Client: What chemical problem does this site on the CpXC domain-containing protein from Chloroflexota pose for a nanobody?

Consultant: Its helices mix oily side chains with charged ones, beside strands bearing histidines and an arginine. A binder has to cover the oily parts without stranding charges away from water. Every structure and binding effect here is computed rather than measured.

Client: The target sequence is: MQLRCTYCQTMFAIGREEKLIAIQSMNDENLQYYHAHCPKCRRANRVERLKLEHSYPNWQADLKAITDAPADDSQAGKKL

The starting nanobody, numbered sequentially rather than by an antibody scheme, is: QVKLQESGGGLVQPGESLTLSCAVSVRNFYLYSMGWYRQAPGKQREMVASISLLGITEYLDSVKGRFTVSRDNTKNTVKLQMNSLKPEDTAIYYCNASIPKDGLLENYWGQGTQVTVSS

This is the structural model for those sequences.
């Protein structure tokens, strides 16, 4: 997912791992938005939860897999 | 709040194996990227192995094929299997947990465990 910083116009990405962390953080805090920090100016950019979810259709399955994961996950990254 | 405790270090001969374990006390352990670092006397600390929350692994070139990192999210543990140990593997080994927070990478470290491979 690509973002343009509303302050300095720098283009930056939110990767899959950050999306999962963001969704779980919003679950824990009962929030519908996430603050993505610009890598250049470090200012927070608001991202709506639904936009994160639409950019990561498989997020529920992946989040469940990492919470239910068995031992020895060294092979898990190859399937993605 | 976040506590890491390494175990499994010791003195071994070249060619032998050791398994290091790291017990992690933290909420939502499964969201952390985990890693093993080592530091020999007079040298800088270096990353040896890492495993992401999605199970993606990375290794120092000199340990590839000999060391294997794994995690168990149900037991909040990370392991480093060290095979074919060499004298140059002698170091203090540290467990690391990291997670992005507010645009910064937060890092947490254990006390370390000594690994000594006799020459």
């Amino acid at each position: 997912m690509q973002l343009r910083c509303t302050y300095c116009q720098t283009m930056f990405a939110i990767g899959r791992e950050e999306k999962l962390i963001a969704i779980q953080s919003m679950n824990d805090e009962n929030l519908q938005y996430y603050h993505a920090h610009c890598p250049k100016c470090r200012r927070a950019n608001r991202v709506e939860r639904l936009k994160l979810e639409h950019s990561y259709p498989n997020w529920q399955a992946d989040l469940k897999a990492i919470t239910d994961a068995p031992a020895d996950d060294s092979q898990a990254g190859k399937k993605l | 709040q976040v506590k890491l405790q390494e175990s499994g270090g010791g003195l071994v001969q070249p060619g032998e194996s050791l398994t290091l374990s790291c017990a992690v006390s933290v909420r939502n352990f499964y969201l952390y990227s985990m890693g093993w670092y080592r530091q020999a006397p007079g040298k800088q600390r270096e990353m040896v192995a890492s495993i992401s929350l999605l199970g993606i692994t990375e290794y120092l070139d000199s340990v590839k094929g000999r060391f294997t990192v794994s995690r168990d999210n149900t037991k909040n543990t990370v392991k480093l299997q060290m095979n074919s140990l060499k004298p140059e593997d002698t170091a203090i080994y540290y467990c690391n947990a990291s997670i992005p927070k507010d645009g910064l990478l937060e890092n947490y470290w254990g006390q370390g465990t000594q690994v000594t491979v006799s020459s």

What do the nanobody substitutions Y30D, T57I and D102E do?

Consultant: Tyr30 in CDR1 rests on target Ile66 and Thr67, Thr57 in CDR2 has no steady partner, and Asp102 in CDR3 grazes target His37 and Arg42. The variant is a much poorer predicted binder, with no reliable placement. A carboxylate probably suits the oily Ile66 badly.

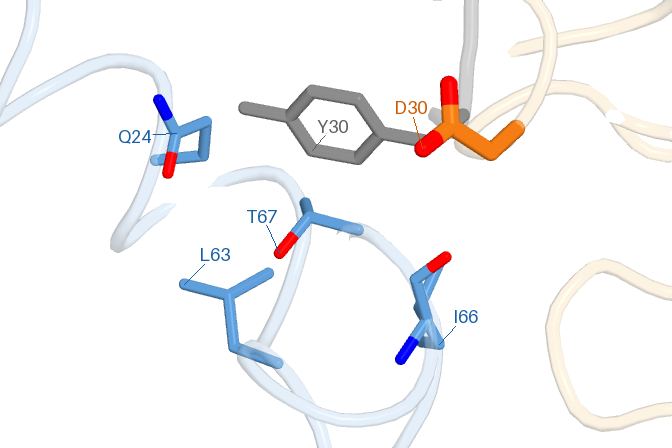
Y30D near target Ile66 and Thr67, with the old side chain gray, the new one orange and target residues blue. Each close-up shows one of several predicted models, with close polar atoms joined by dashes; the text counts only contacts that most of the models share.

Client: What about I99V and G103D in CDR3?

Consultant: Ile99 leans on target Ile21, while Gly103 skims target His37 and Arg42. Computed binding goes down sharply and no clear complex emerges. Shortening a hydrophobic contact and stiffening the loop could both contribute.

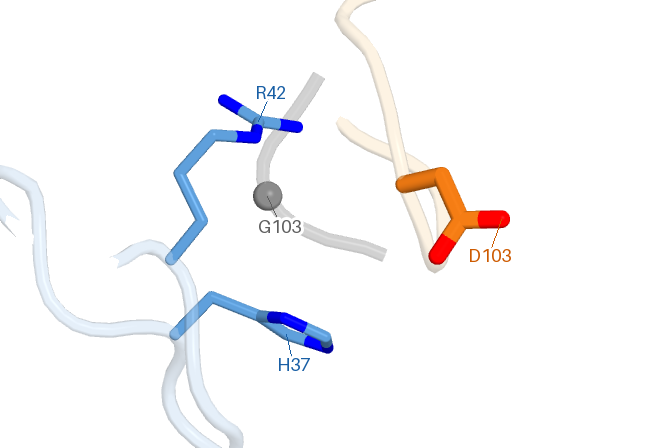
G103D near target His37 and Arg42, overlaid on the earlier pose.

Client: And S52R with D102H?

Consultant: Ser52 in CDR2 hydrogen-bonds to target Glu17, and Asp102 is only marginally engaged. This variant is predicted to bind worse. Arg52 forms a salt bridge with Glu17 and His102 meets target His37, so the contacts don't explain the loss.

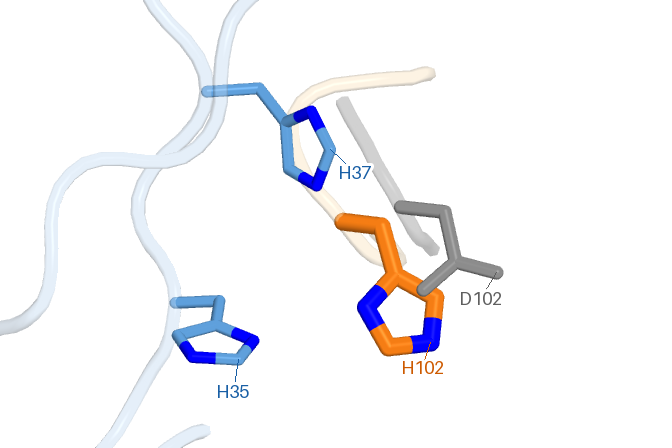
D102H beside target His35 and His37.

Client: How do Y30N, L31Y and G103F fare?

Consultant: Tyr30 covers target Ile66 and Thr67, Leu31 in CDR1 sits against target Ile21 and Gln24, and Gly103 lies by target His37. Predicted binding falls steeply, leaving the placement uncertain. Asparagine may cover too little hydrophobic surface, and the added rings may not fit.

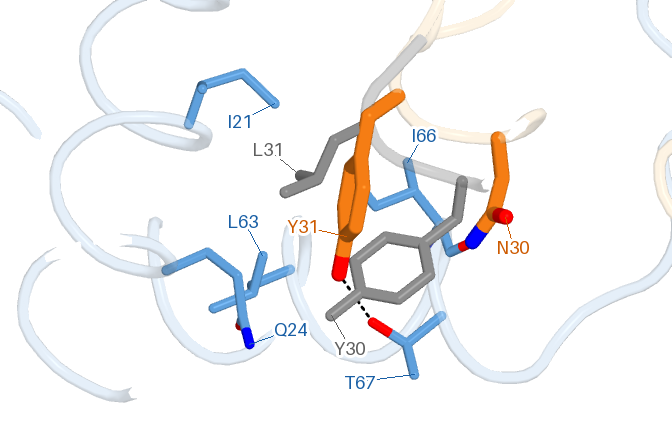
L31Y and Y30N near target Ile21, Gln24, Ile66 and Thr67.

Client: R27I with L53Y?

Consultant: Arg27 in CDR1 makes a salt bridge to target Asp28, and Leu53 in CDR2 contacts target Glu17 and Ile21. The result is a far poorer predicted binder without a dependable pose. Isoleucine cannot pair with an acid, and tyrosine may crowd the helix.

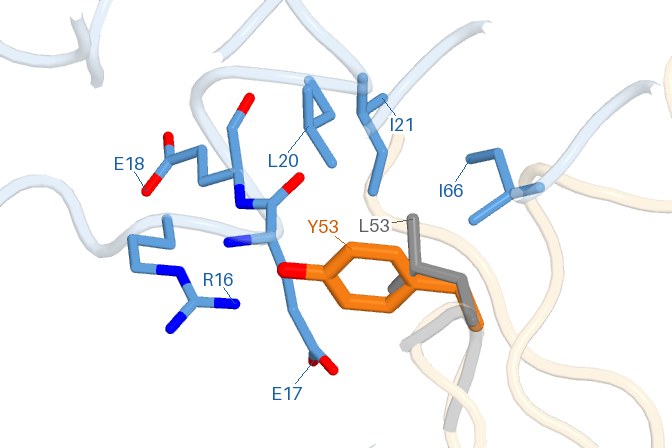
L53Y near target Glu17, Leu20 and Ile21, overlaid on the earlier pose.

Client: Take N28G, Y30F and P100S.

Consultant: The nanobody's Asn28 hydrogen-bonds to the target's Asp28, Tyr30 lies on target Ile66 and Thr67, and Pro100 in CDR3 touches target Ile21. Computed binding goes down. The pose shifts: Phe30 adds target Gln24 and CDR3 gains hydrogen bonds, but Gly28 has no steady partner, and Ser100 and Leu53 loosen from Ile21. Those losses probably outweigh the gains.

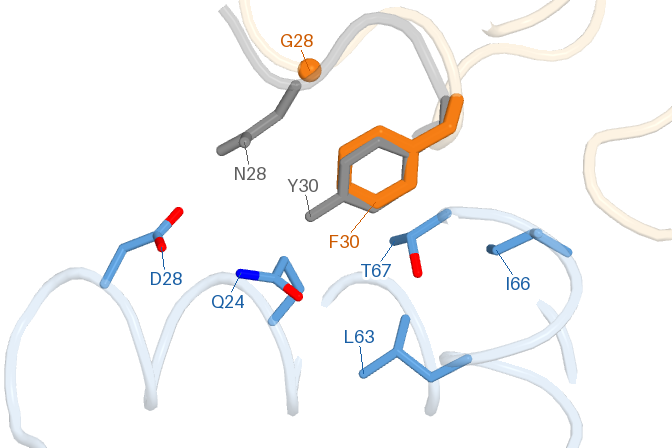
Y30F and N28G near target Gln24, Asp28, Ile66 and Thr67.

Client: What happens with L53T and L54V?

Consultant: These CDR2 leucines together cover target Arg16, Glu17, Leu20 and Ile21. The nanobody is predicted to bind worse. It docks differently, with Thr53 by target Ile21 and hydrogen-bonded to Leu80, and Val54 against target Ser25 and Glu29. The shorter side chains may fill the original site poorly.

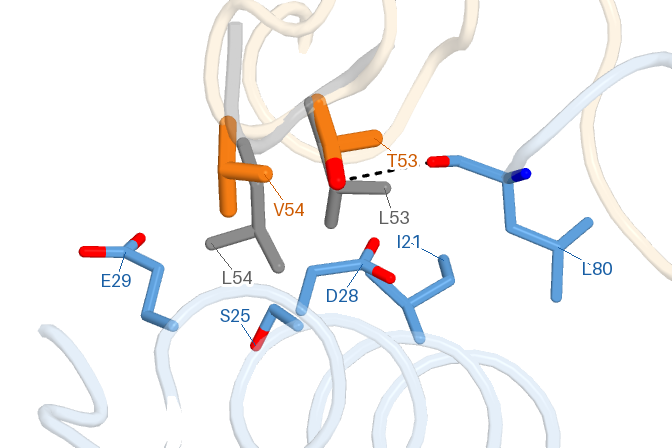
L54V and L53T near target Ile21, Ser25, Glu29 and Leu80, with the old binder overlaid on the new pose.

Client: And Y30D alongside G55E and D102N?

Consultant: Tyr30 shields target Ile66 and Thr67, Gly55 in CDR2 brushes target Ala76 and Gly77, and Asp102 brushes target His37 and Arg42. Computed binding drops heavily, with no settled pose. Both Asp30 variants behave this way, which casts suspicion on that charge without isolating it.

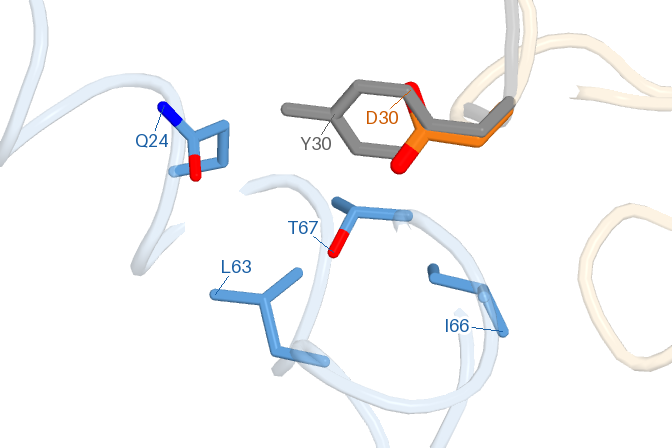
Y30D near target Leu63, Ile66 and Thr67, overlaid on the earlier pose.

Client: How about S52R, I56D and L104F?

Consultant: Ser52 bonds to target Glu17, Ile56 in CDR2 grazes Glu17 and Gly77, and Leu104 in CDR3 lies against target Arg42. This is a better predicted binder and replaces the start as the working design. Arg52 pairs with Glu17 and Phe104 meets Arg42, though Asp56 puts a like charge near Glu17. Rings often sit well against arginine, and since S52R also appears in a poorer variant, its companions probably matter.

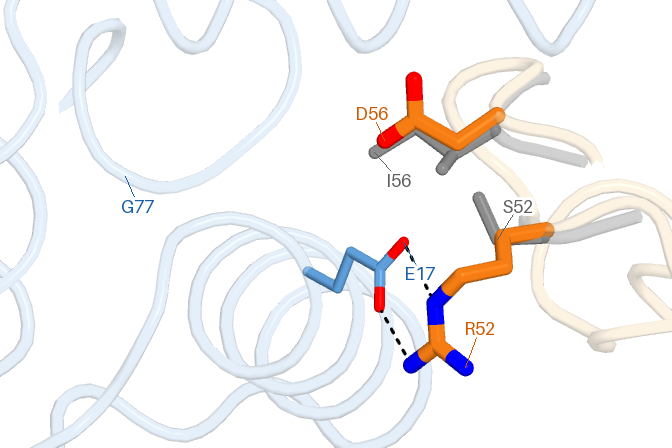
S52R and I56D near target Glu17 and Gly77.

Client: From there, N28S, L31A and F104L?

Consultant: Asn28 bonds to target Asp28, Leu31 contacts target Ile21 and Gln24, and Phe104 contacts target Arg42. The variant is predicted to bind far worse and cannot be placed reliably. All three side chains shrink, probably leaving gaps.

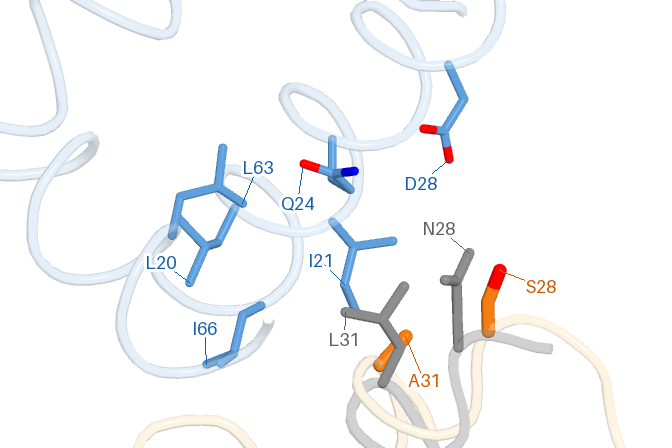
L31A and N28S near target Ile21, Gln24 and Asp28.

Client: N28R with Y30M?

Consultant: Asn28 has its bond to target Asp28, and Tyr30 now spans target Leu63, Ile66 and Thr67. Computed binding goes up, making this the working design. Arg28 forms a salt bridge with Asp28, Met30 keeps Ile66 and Thr67, and both reach target Gln24. The likely benefit is charge pairing with hydrophobic cover preserved.

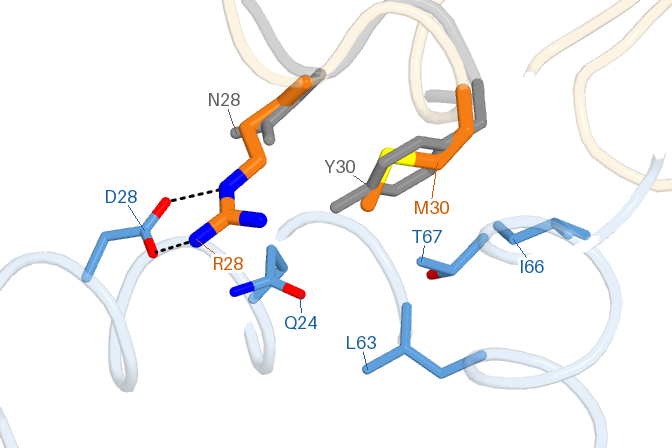
Y30M and N28R near target Gln24, Asp28, Ile66 and Thr67.

Client: What of I99V, G103D and F104Y?

Consultant: Ile99 touches target Ile21, Gly103 now hydrogen-bonds through its backbone to target Arg42, and Phe104 rests on that arginine. Together they give a poorer predicted binder. Asp103 keeps the bond and adds target His37, but Val99 and Tyr104 scarcely reach their partners, suggesting looser packing.

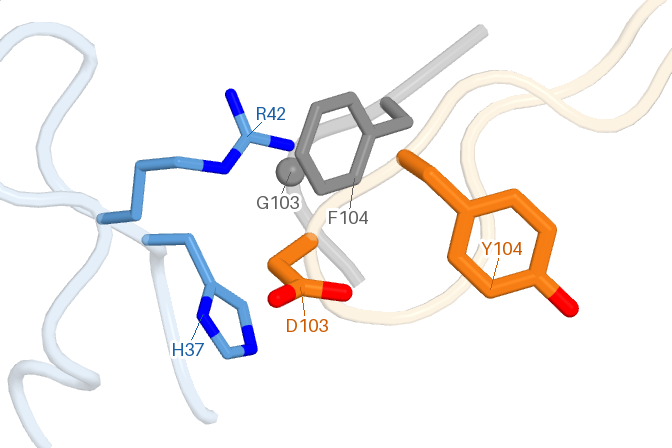
G103D and F104Y near target His37 and Arg42.

Client: And R28L, L31F and F104M?

Consultant: Arg28 engages target Asp28 and Gln24, Leu31 target Ile21 and Gln24, and Phe104 target Arg42. Computed binding goes down a long way. Leu28 and Met104 hold nothing steadily, while Phe31 extends to target Leu63, Ile66 and Thr67 in a shifted pose. The extra hydrophobic contact apparently cannot offset the lost salt bridge and packing.

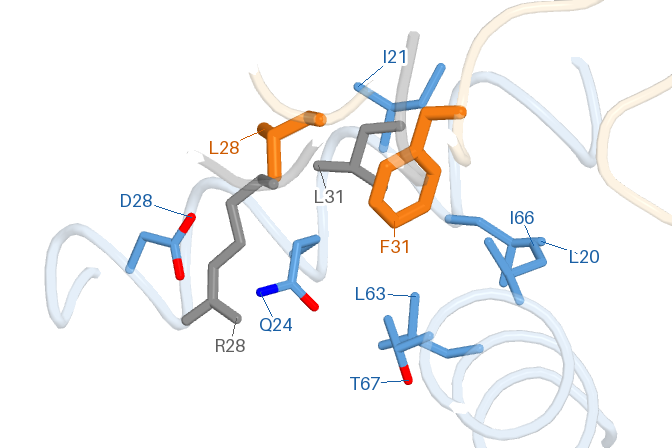
L31F and R28L near target Ile21, Gln24, Asp28 and Ile66.

Client: Consider L53F, D102N and G103T.

Consultant: Leu53 now lies on target Glu17 and Leu20, Asp102 skims target His37, and Gly103 bonds to target Arg42. The variant is a much poorer predicted binder, its position unresolved. The ring may be too bulky, or threonine may restrict the loop.

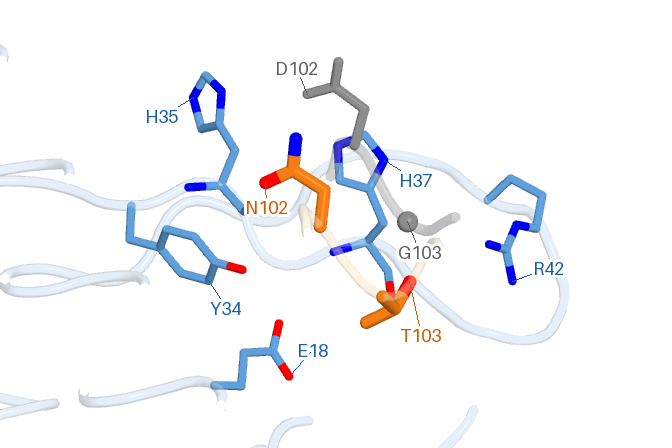
D102N and G103T near target His37 and Arg42, overlaid on the earlier pose.

Client: I99P, P100G and D102L?

Consultant: Ile99 and Pro100 both press on target Ile21, with Asp102 at the edge of target His37. Predicted binding declines severely, and no credible pose remains. Moving the proline and adding glycine probably reshapes CDR3 where it covers Ile21.

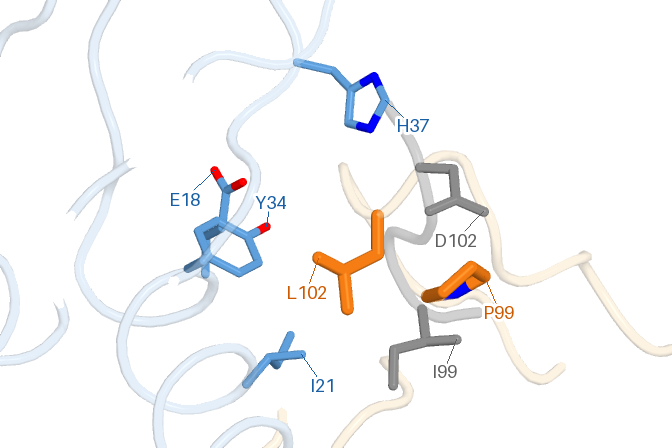
D102L and I99P near target Ile21 and His37, overlaid on the earlier pose.

Client: M30Y, L53W and G103L?

Consultant: Met30 contacts target Gln24, Ile66 and Thr67, Leu53 target Glu17 and Leu20, and Gly103 target Arg42. This combination is predicted to bind much worse, with no trustworthy placement. Tyr30 is accommodated in earlier designs, so bulk at 53 or 103 seems the likelier cause.

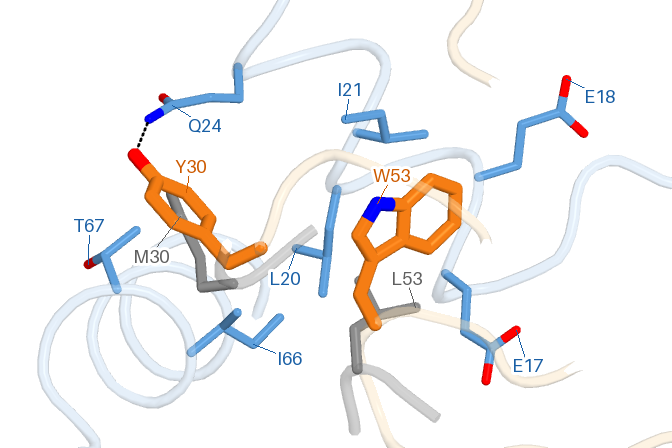
L53W and M30Y near target Glu17, Leu20, Ile66 and Thr67.

Client: And M30F, P100R and D102H?

Consultant: Met30 covers target Gln24, Ile66 and Thr67, Pro100 touches target Ile21, and Asp102 grazes target His37. Computed binding goes up, and the variant becomes the working design. Phe30 keeps the same partners, Arg100 reaches target Glu18, and His102 makes backbone-mediated hydrogen bonds with target Tyr34, His35 and His37. Gly103 trades target Arg42 for Glu18. CDR3 probably sits better along the strand, but Phe30 and His102 each appear in poorer variants too, so the credit belongs to the combination.

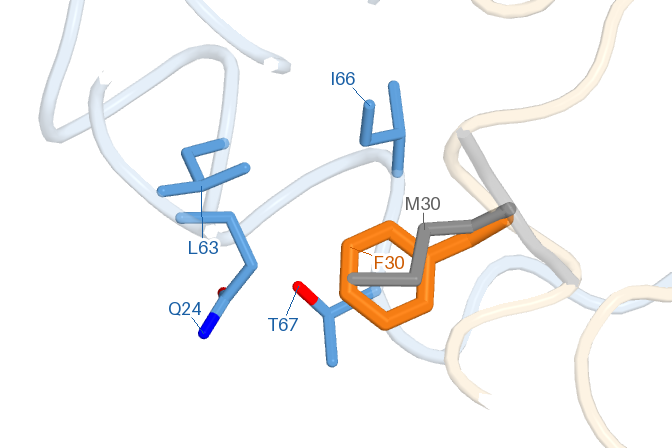
M30F near target Gln24, Leu63, Ile66 and Thr67.

Client: Which design is best overall?

Consultant: That last one, a far better predicted binder than the start, with a confidently modelled interface. It carries N28R, Y30F, S52R, I56D, P100R, D102H and L104F.

Its sequence is: QVKLQESGGGLVQPGESLTLSCAVSVRRFFLYSMGWYRQAPGKQREMVASIRLLGDTEYLDSVKGRFTVSRDNTKNTVKLQMNSLKPEDTAIYYCNASIRKHGFLENYWGQGTQVTVSS

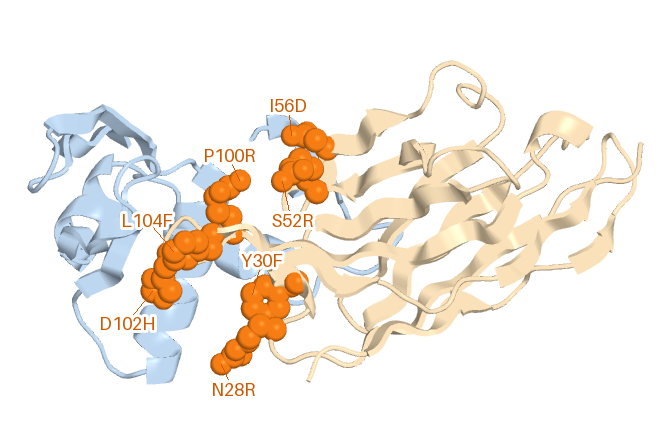
The final complex, with the target pale blue, the nanobody pale orange and side chains differing from the start as orange spheres.

Client: So what does this target want from a binder?

Consultant: The predictions favor a hydrophobic center bordered by arginines. The nanobody's Leu31 and Ile99 cover target Ile21, Leu54 covers target Leu20, and a large hydrophobic residue at 30 covers target Ile66 and Thr67. Arginines at 27 and 28 pair with target Asp28, Arg52 pairs with target Glu17, and Arg100 lies against target Glu18. His102 follows the target's strand, and Phe104 meets target His37 and Arg42.

They disfavor small polar residues at 30, rings at 53, resizing Leu31, shortening Ile99, replacing Gly103 and giving up the bonds to target Asp28. Every variant combines substitutions, so each preference is an inference.